# Side-chain swaps in a minibinder against a DUF6922 domain protein

The starting design was an 89-residue minibinder that laid four strands and nearby loops against a DUF6922 domain-containing protein from Bacteroidota. Nothing here was measured: the structures were predicted, and every verdict on binding was computed from them.

Target sequence: MLFDDWKDKDPLEVSPTLLWDYDLSTFDWEKGKVIVVQRIVERGWDNDFYAAMQLYGGLEAFIEIVKQVPYLNERDMNFVSKAFQIDLNDLQCYKNKQYREQLLNS

Starting design: MEVLDSDVFEVTLKSGKKYSIFIMLFKDDETGKHYLDLIIQSKDSDFFIKVNYDLEKKEPIPELGFPVDKDDSVEEVKKKVVKWLEENQ

In silico complex, binder last:
């Protein structure tokens, strides 16, 4: 599994450039965890994944946050499903995609 | 965009060095262009490559120096990556 060696990494920080549109001096990292993880999936580098795992309590905790991300494009959705072994039916972004498709077909 | 095929591989080189490799072949529905997403992560070092590459260029991947054809399977790409790792890592 990608990034499963997160415990072996020295302390890291999520790249501030991923959150360019936020005032980080007032940013609530717990309330914003879904936004942070979404930005990492979309634009992050290896150290960003490790930093989020350290910040939010590990690989398993990170995966649970990924499941809550409301939108990912099909490329990024496939990436998290394969890389972290997540069933598509457990991804909120996949459920949301299917719901939009049902509305278009009704 | 349309994902044509993808997989993740765990490989151990002859040296004993271990890597995780993610490969995705996809097509942009708007342009019809073919792309490769490739991630190579060492389990034994800080070596890390994340590439999004335009397969319509028909040139070697700059970071790796080998070409990938839009008609290559995921398995064929994996073989090229493993060969490069054995020669360069």
């Amino acid at each position: 599994m990608l990034f499963d060696d997160w415990k072996d990494k020295d302390p890291l920080e999520v790249s501030p450039t991923l959150l360019w549109d936020y005032d980080l001096s007032t940013f609530d990292w717990e309330k914003g965890k879904v936004i942070v993880v979404q930005r990492i999936v979309e634009r992050g580098w290896d150290n960003d994944f490790y930093a989020a795992m350290q910040l939010y309590g590990g690989l398993e905790a990170f995966i649970e946050i990924v499941k809550q991300v409301p939108y990912l494009n099909e490329r990024d959705m496939n990436f998290v499903s394969k890389a972290f072994q997540i069933d598509l039916n457990d991804l909120q972004c996949y459920k949301n995609k299917q719901y939009r498709e049902q509305l278009l077909n009704s | 965009m349309e994902v044509l095929d993808s997989d993740v591989f765990e490989v151990t080189l002859k040296s004993g060095k271990k890597y995780s490799i993610f490969i995705m072949l996809f097509k942009d529905d708007e342009t019809g262009k073919h792309y490769l997403d490739l991630i190579i992560q060492s389990k034994d070092s800080d070596f890390f490559i994340k590439v999004n590459y335009d397969l319509e260029k028909k040139e070697p991947i700059p970071e790796l120096g080998f070409p990938v054809d839009k008609d290559d399977s995921v398995e064929e790409v994996k073989k090229k990556v493993v060969k490069w790792l054995e020669e360069n890592q």

The binder covered two patches. Its M1, V3, S6, F22, M24, F26, D37 and I39 met a target helix bearing E74, R75, N78 and F79. Its E10, S20, Q41 and K43 engaged the target's N-terminus, while its F48 and K50 extended that second patch to target W45. Each mutant was made from, and compared with, the best design so far, called the incumbent.

## 1. K43->H and K50->Q

With K43->H in a loop and K50->Q in strand 4, the mutant ranked far lower. Binder K43 had formed a salt bridge with target D4 and a hydrogen bond to the target M1 backbone, while binder K50 had touched target G44 and W45. No reliable pose emerged, and neither swap could be blamed alone.

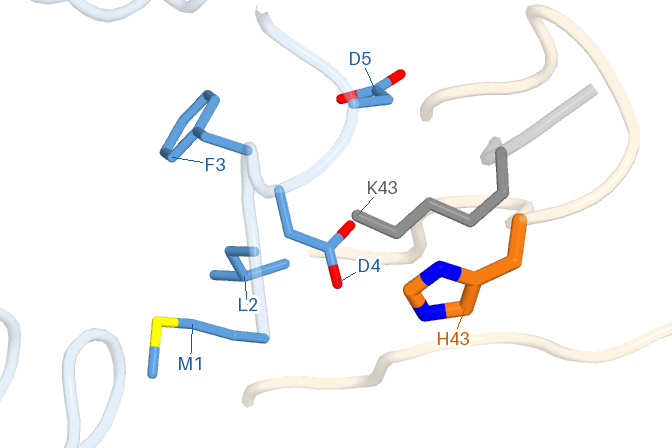
K43->H beside target M1 to D5, with the old side chain gray, the new one orange and target residues blue. Throughout, dashed lines are the polar contacts of just the one model drawn; the text follows the consensus of the predictions, so the two can differ.

## 2. D71->E

The loop swap D71->E left predicted binding about the same and was not retained. Neither acid made lasting contact with the target, so the extra methylene presumably had little to affect.

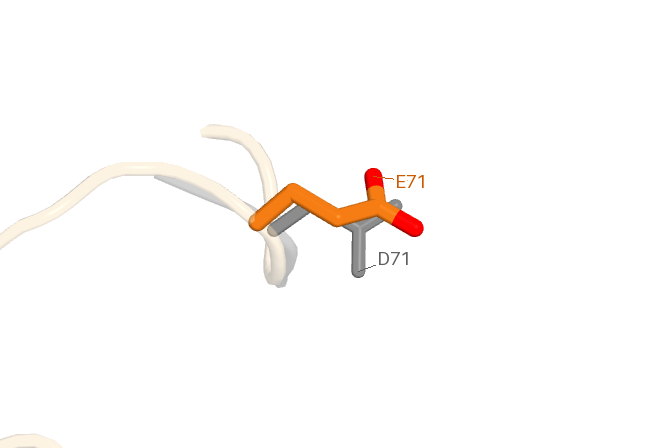
D71->E, with no target residue near enough to draw.

## 3. F22->L and D37->G

Combining F22->L in strand 2 with D37->G in strand 3 gave a mutant predicted to bind worse. Leucine still rested on target F79 and also reached A83, but glycine gave up the aspartate's salt bridge with target R75. That loss, or glycine's flexibility within a strand, may have contributed.

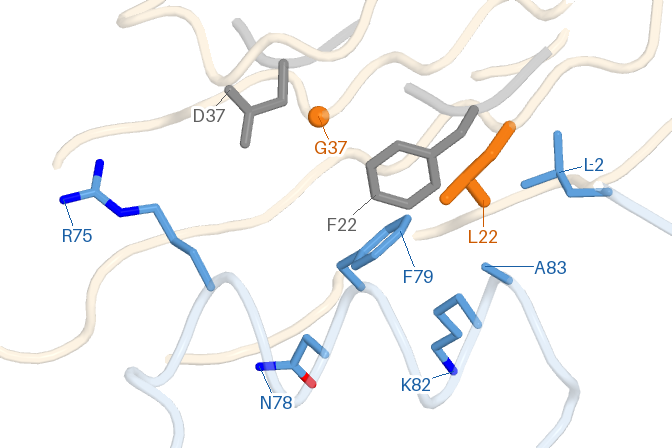
F22->L and D37->G near target R75, F79 and A83.

## 4. F22->K and Q41->W

F22->K, together with Q41->W in strand 3, made binding far less likely by the model. The mutant could not be placed with confidence. Lysine probably suited the nonpolar ring of target F79 poorly, and bulky tryptophan replaced a glutamine that had hydrogen-bonded to target Y50 and the F3 backbone.

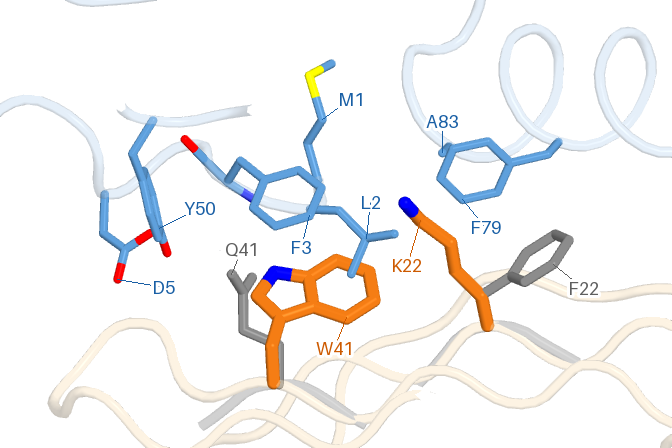
Q41->W and F22->K laid onto the earlier design's pose, near target F3, Y50 and F79.

## 5. M1->D

At the binder's N-terminus, M1->D outperformed the starting design in silico. Methionine had lain against target E74 and R75, whereas aspartate stayed against R75 and added a salt bridge to it. The charge pairing was the likely benefit of this lone swap, and the mutant became the incumbent.

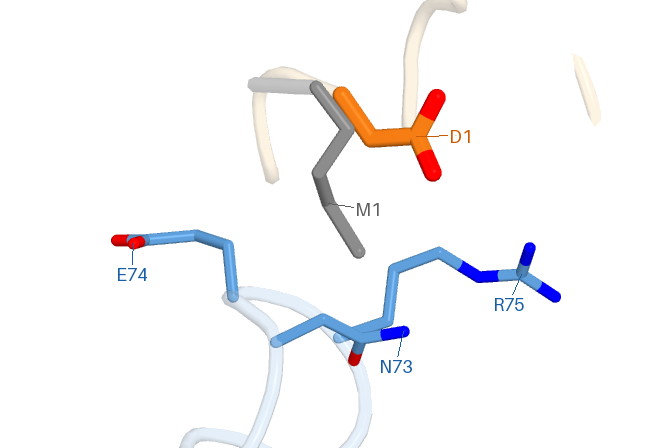
Binder M1->D beside target N73, E74 and R75.

## 6. S6->E and Q41->M

S6->E in strand 1, paired with Q41->M, ranked far below the new incumbent. Glutamate traded serine's hydrogen bond to target N78 for a salt bridge with target K82. Methionine touched target F3 and Y50 without glutamine's hydrogen bonds, and binder D1 parted from target R75. The new charge pair apparently could not offset these losses.

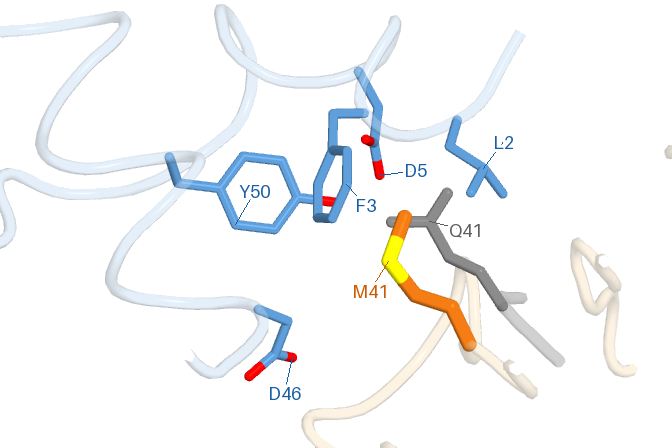
Q41->M among target L2, F3, D5, D46 and Y50.

## 7. D1->Y and M24->I

The mutant carrying D1->Y and the strand 2 swap M24->I was predicted to bind far worse. Tyrosine lay against target N73 and R75 but could not form the salt bridge. Isoleucine kept methionine's contacts with target R75 and N78, which pointed toward the missing charge, although a cost from its branched shape remained possible.

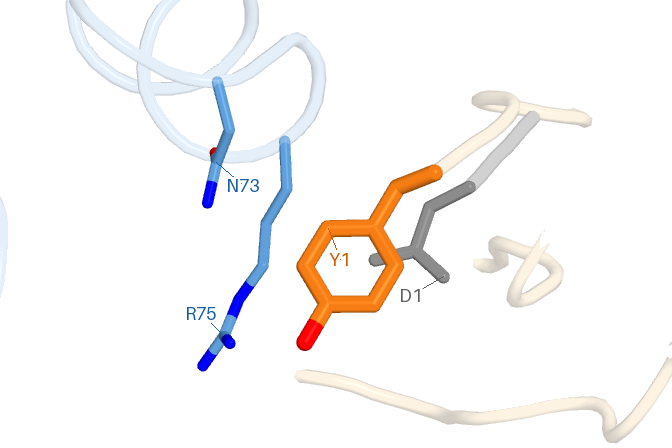
D1->Y next to target N73 and R75.

## 8. D1->I and V3->R

D1->I with V3->R in strand 1 underperformed heavily in silico. Isoleucine touched target E74 and R75 with no salt bridge, and arginine abandoned valine's contacts with target E74 and N78. Removing an acid and adding a base probably made this end of the binder a poor partner for target R75.

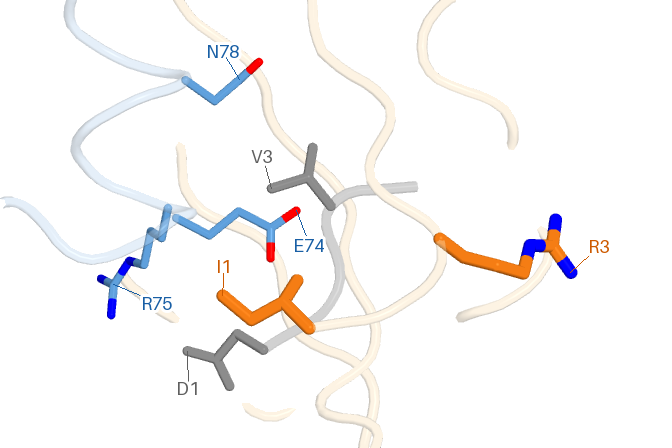
D1->I and V3->R near target E74, R75 and N78.

## 9. F22->V

On its own, F22->V ranked far lower. The phenyl ring had rested against target F79 and K82, and with valine the model found no dependable pose. Since leucine had preserved contact in mutant 3, valine was probably too short to fill this space.

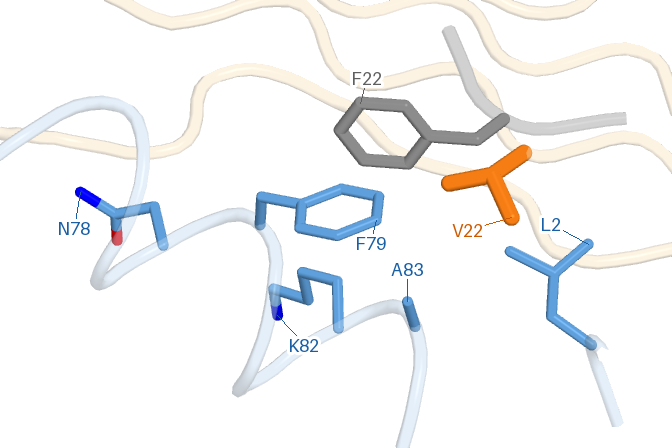
F22->V facing target F79, K82 and A83.

## 10. E10->S and M24->W

E10->S in strand 1 and M24->W produced a mutant far less likely to bind, by the model. Glutamate had hydrogen-bonded to the target M1 backbone, and methionine had fitted against target R75 and N78. Serine may have fallen short or tryptophan crowded the helix, but the pose was too uncertain to tell.

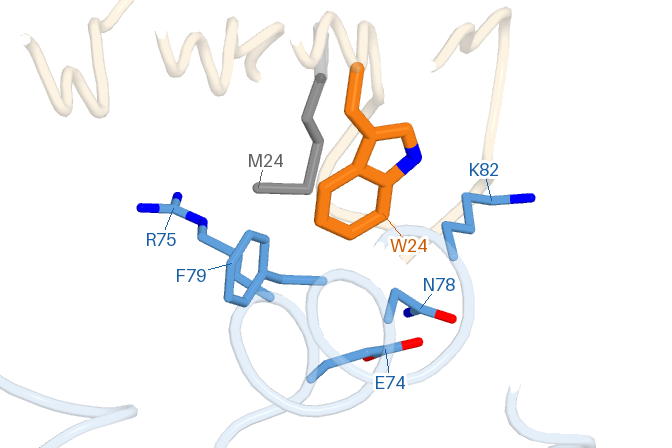
M24->W beside target R75, N78 and F79.

## 11. S6->M and F48->L

S6->M and the loop swap F48->L made predicted binding far worse. Methionine touched target N78 and K82 but lacked serine's hydrogen bond. Phenylalanine had spanned target F3, W45 and D46, of which leucine reached only the last, suggesting that this aromatic patch favored a ring. Binder D1 also lost its salt bridge.

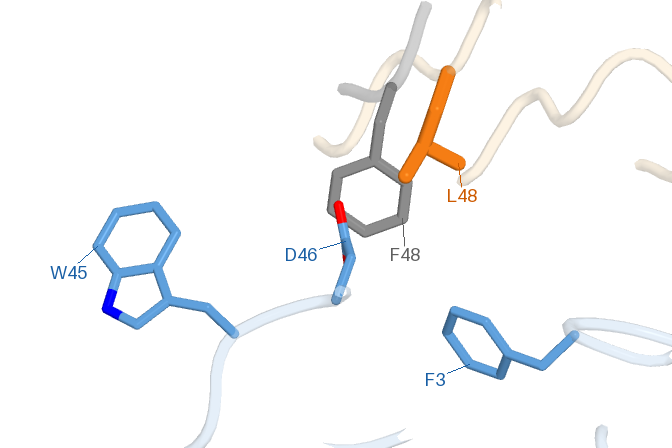
F48->L near target F3, W45 and D46.

## 12. K43->R and F48->Y

The mutant with K43->R and F48->Y ranked about level with the incumbent, which stayed in place. Arginine reproduced lysine's bonds to target D4 and the M1 backbone, and tyrosine covered target F3, W45 and D46 as before. Preserving the positive charge and the ring seemed sufficient.

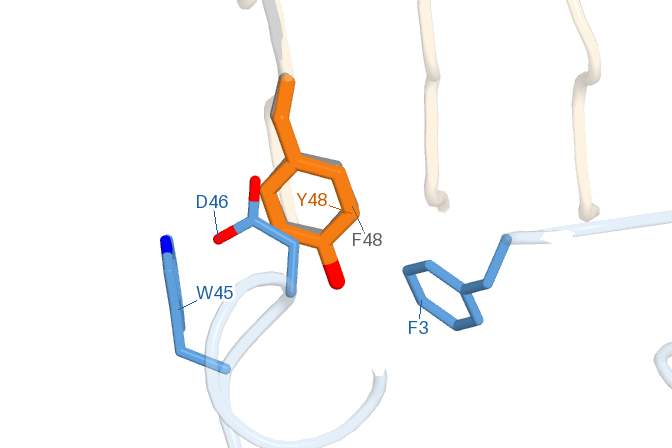
F48->Y near target F3, W45 and D46.

## 13. V3->H and K50->T

V3->H with K50->T underperformed in silico. Histidine kept valine's contacts and added a backbone hydrogen bond to target E74, but the short threonine lost lysine's hold on target G44 and W45. Binder D1 and S6 also lost their polar links to target R75 and N78, so the cost may have been spread across the interface.

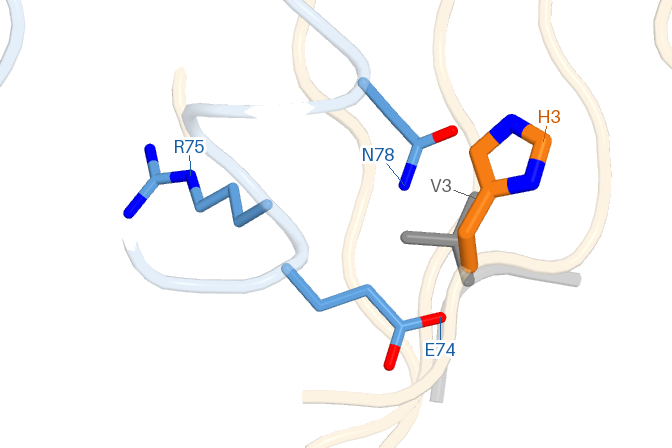
V3->H beside target E74, R75 and N78.

## 14. F22->Y and F26->Y

Two strand 2 swaps, F22->Y and F26->Y, gave a mutant predicted to bind better. Both rings kept their packing, while binder Y22 added hydrogen bonds to target N78 and the F79 backbone, and binder Y26 added one to target R75. Hydroxyls plausibly suited this partly polar helix, though their separate effects were unknown. Both swaps joined D1 in the incumbent.

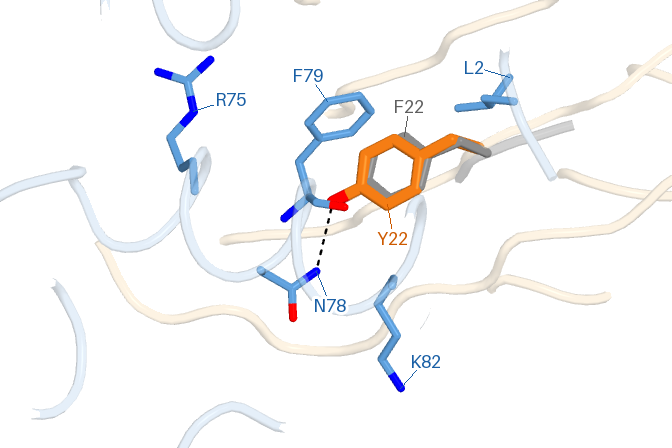
F22->Y facing target N78, F79 and K82.

## 15. S6->H and F48->R

Adding S6->H and F48->R lowered the ranking. Histidine leaned on target N78 and K82 in place of serine's hydrogen bond. Arginine left the ring's contacts with target F3, W45 and D46 to bond with target D5 and Y50, but came close to the like-charged target K9. Lost packing and repulsion may have outweighed the new bonds.

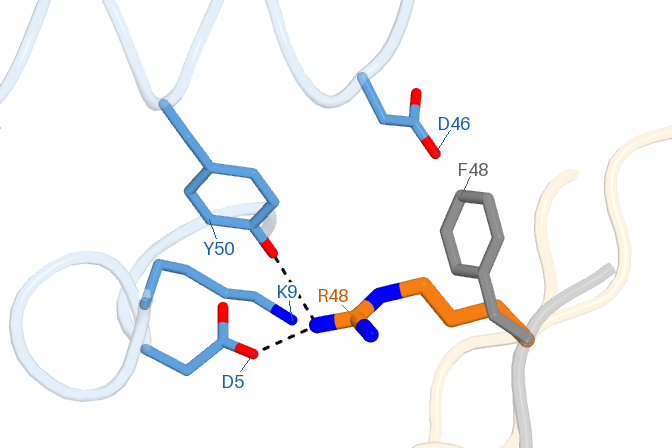
F48->R near target D5, K9, D46 and Y50, with the old binder laid onto the new pose.

## 16. Y22->F and K43->E

Y22->F combined with K43->E was far less likely to bind, by the model. Phenylalanine stayed against target F79 and K82 without tyrosine's hydrogen bonds. Lysine had bonded to target D4, D5 and the M1 backbone, whereas glutamate only grazed D5, probably because the target's acids repelled it.

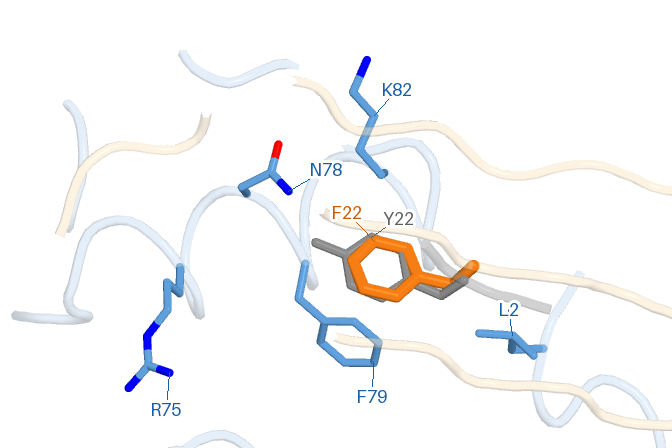
Y22->F facing target N78, F79 and K82.

## 17. S20->F and K43->E

S20->F in strand 2, alongside K43->E, ranked far below the incumbent. Phenylalanine extended serine's contact with target L2 to target M1, but binder E10 lost its hydrogen bond there, and glutamate again forfeited lysine's salt bridges. Two large drops sharing K43->E implicated the charge reversal, although it was never tested alone.

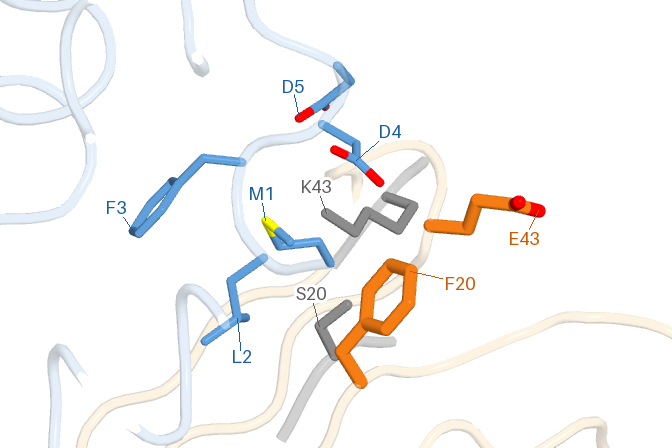
K43->E and S20->F along target M1 to D5.

## 18. Y22->F and S42->P

Y22->F with S42->P in strand 3 outperformed the incumbent in silico and replaced it. Phenylalanine again kept its packing and shed the hydrogen bonds, while proline made no lasting contact where serine had brushed target D5. Binder Q41 gained a hydrogen bond to target D5 and binder D46 a salt bridge with target K9, though some packing on target L2, F3 and W45 disappeared. Proline may have reshaped the adjoining loop, but the swapped residues' own contacts did not explain the gain.

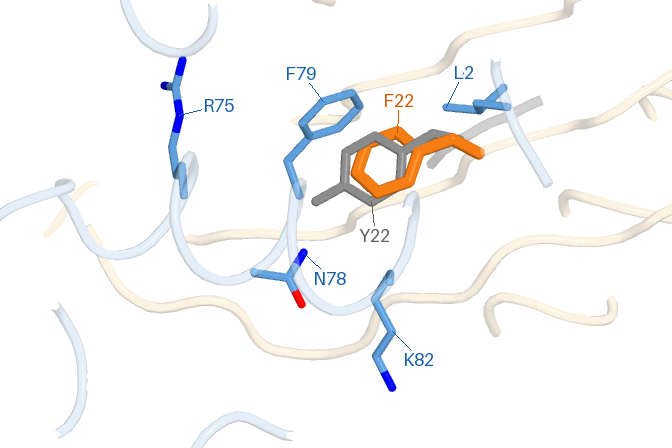
Y22->F beside target L2, R75, N78, F79 and K82.

## The resulting design and the target's preferences

Mutant 18 was the best design overall. It carried M1->D, F26->Y and S42->P, had a confidently modelled interface, and was predicted to bind far better than the start.

Final design: DEVLDSDVFEVTLKSGKKYSIFIMLYKDDETGKHYLDLIIQPKDSDFFIKVNYDLEKKEPIPELGFPVDKDDSVEEVKKKVVKWLEENQ

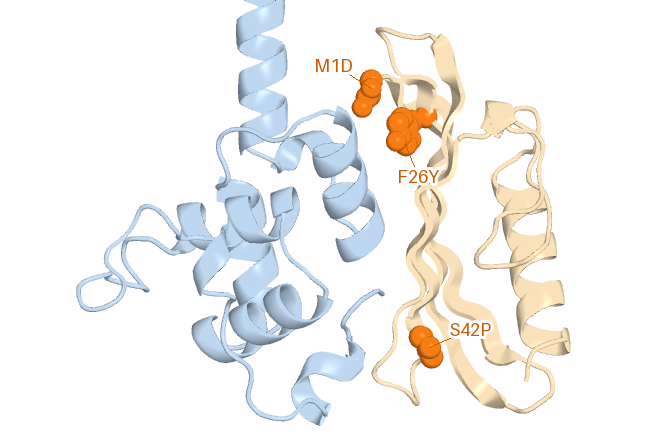
The final complex, with the target pale blue, the binder pale orange and side chains that differ from the start as orange spheres.

Along the target helix, the predictions favored an acid at binder position 1 to pair with target R75, and an aromatic ring at position 22 against target F79 and K82. Single swaps supported both preferences. Less direct evidence favored keeping binder V3 and M24 for packing, S6 and Y26 for hydrogen bonds, and D37.

At the other patch, where swaps always came in pairs, the predictions favored binder E10 and Q41 for hydrogen bonds to the target's N-terminal backbone, and lysine or arginine at position 43 facing target D4. They also favored phenylalanine or tyrosine at 48 against target F3, lysine at 50, which finally paired with target D46, and possibly proline at 42. They disfavored a small side chain at binder position 22, an acid at 43, loss of the ring at 48, and trading established polar bonds for nonpolar bulk.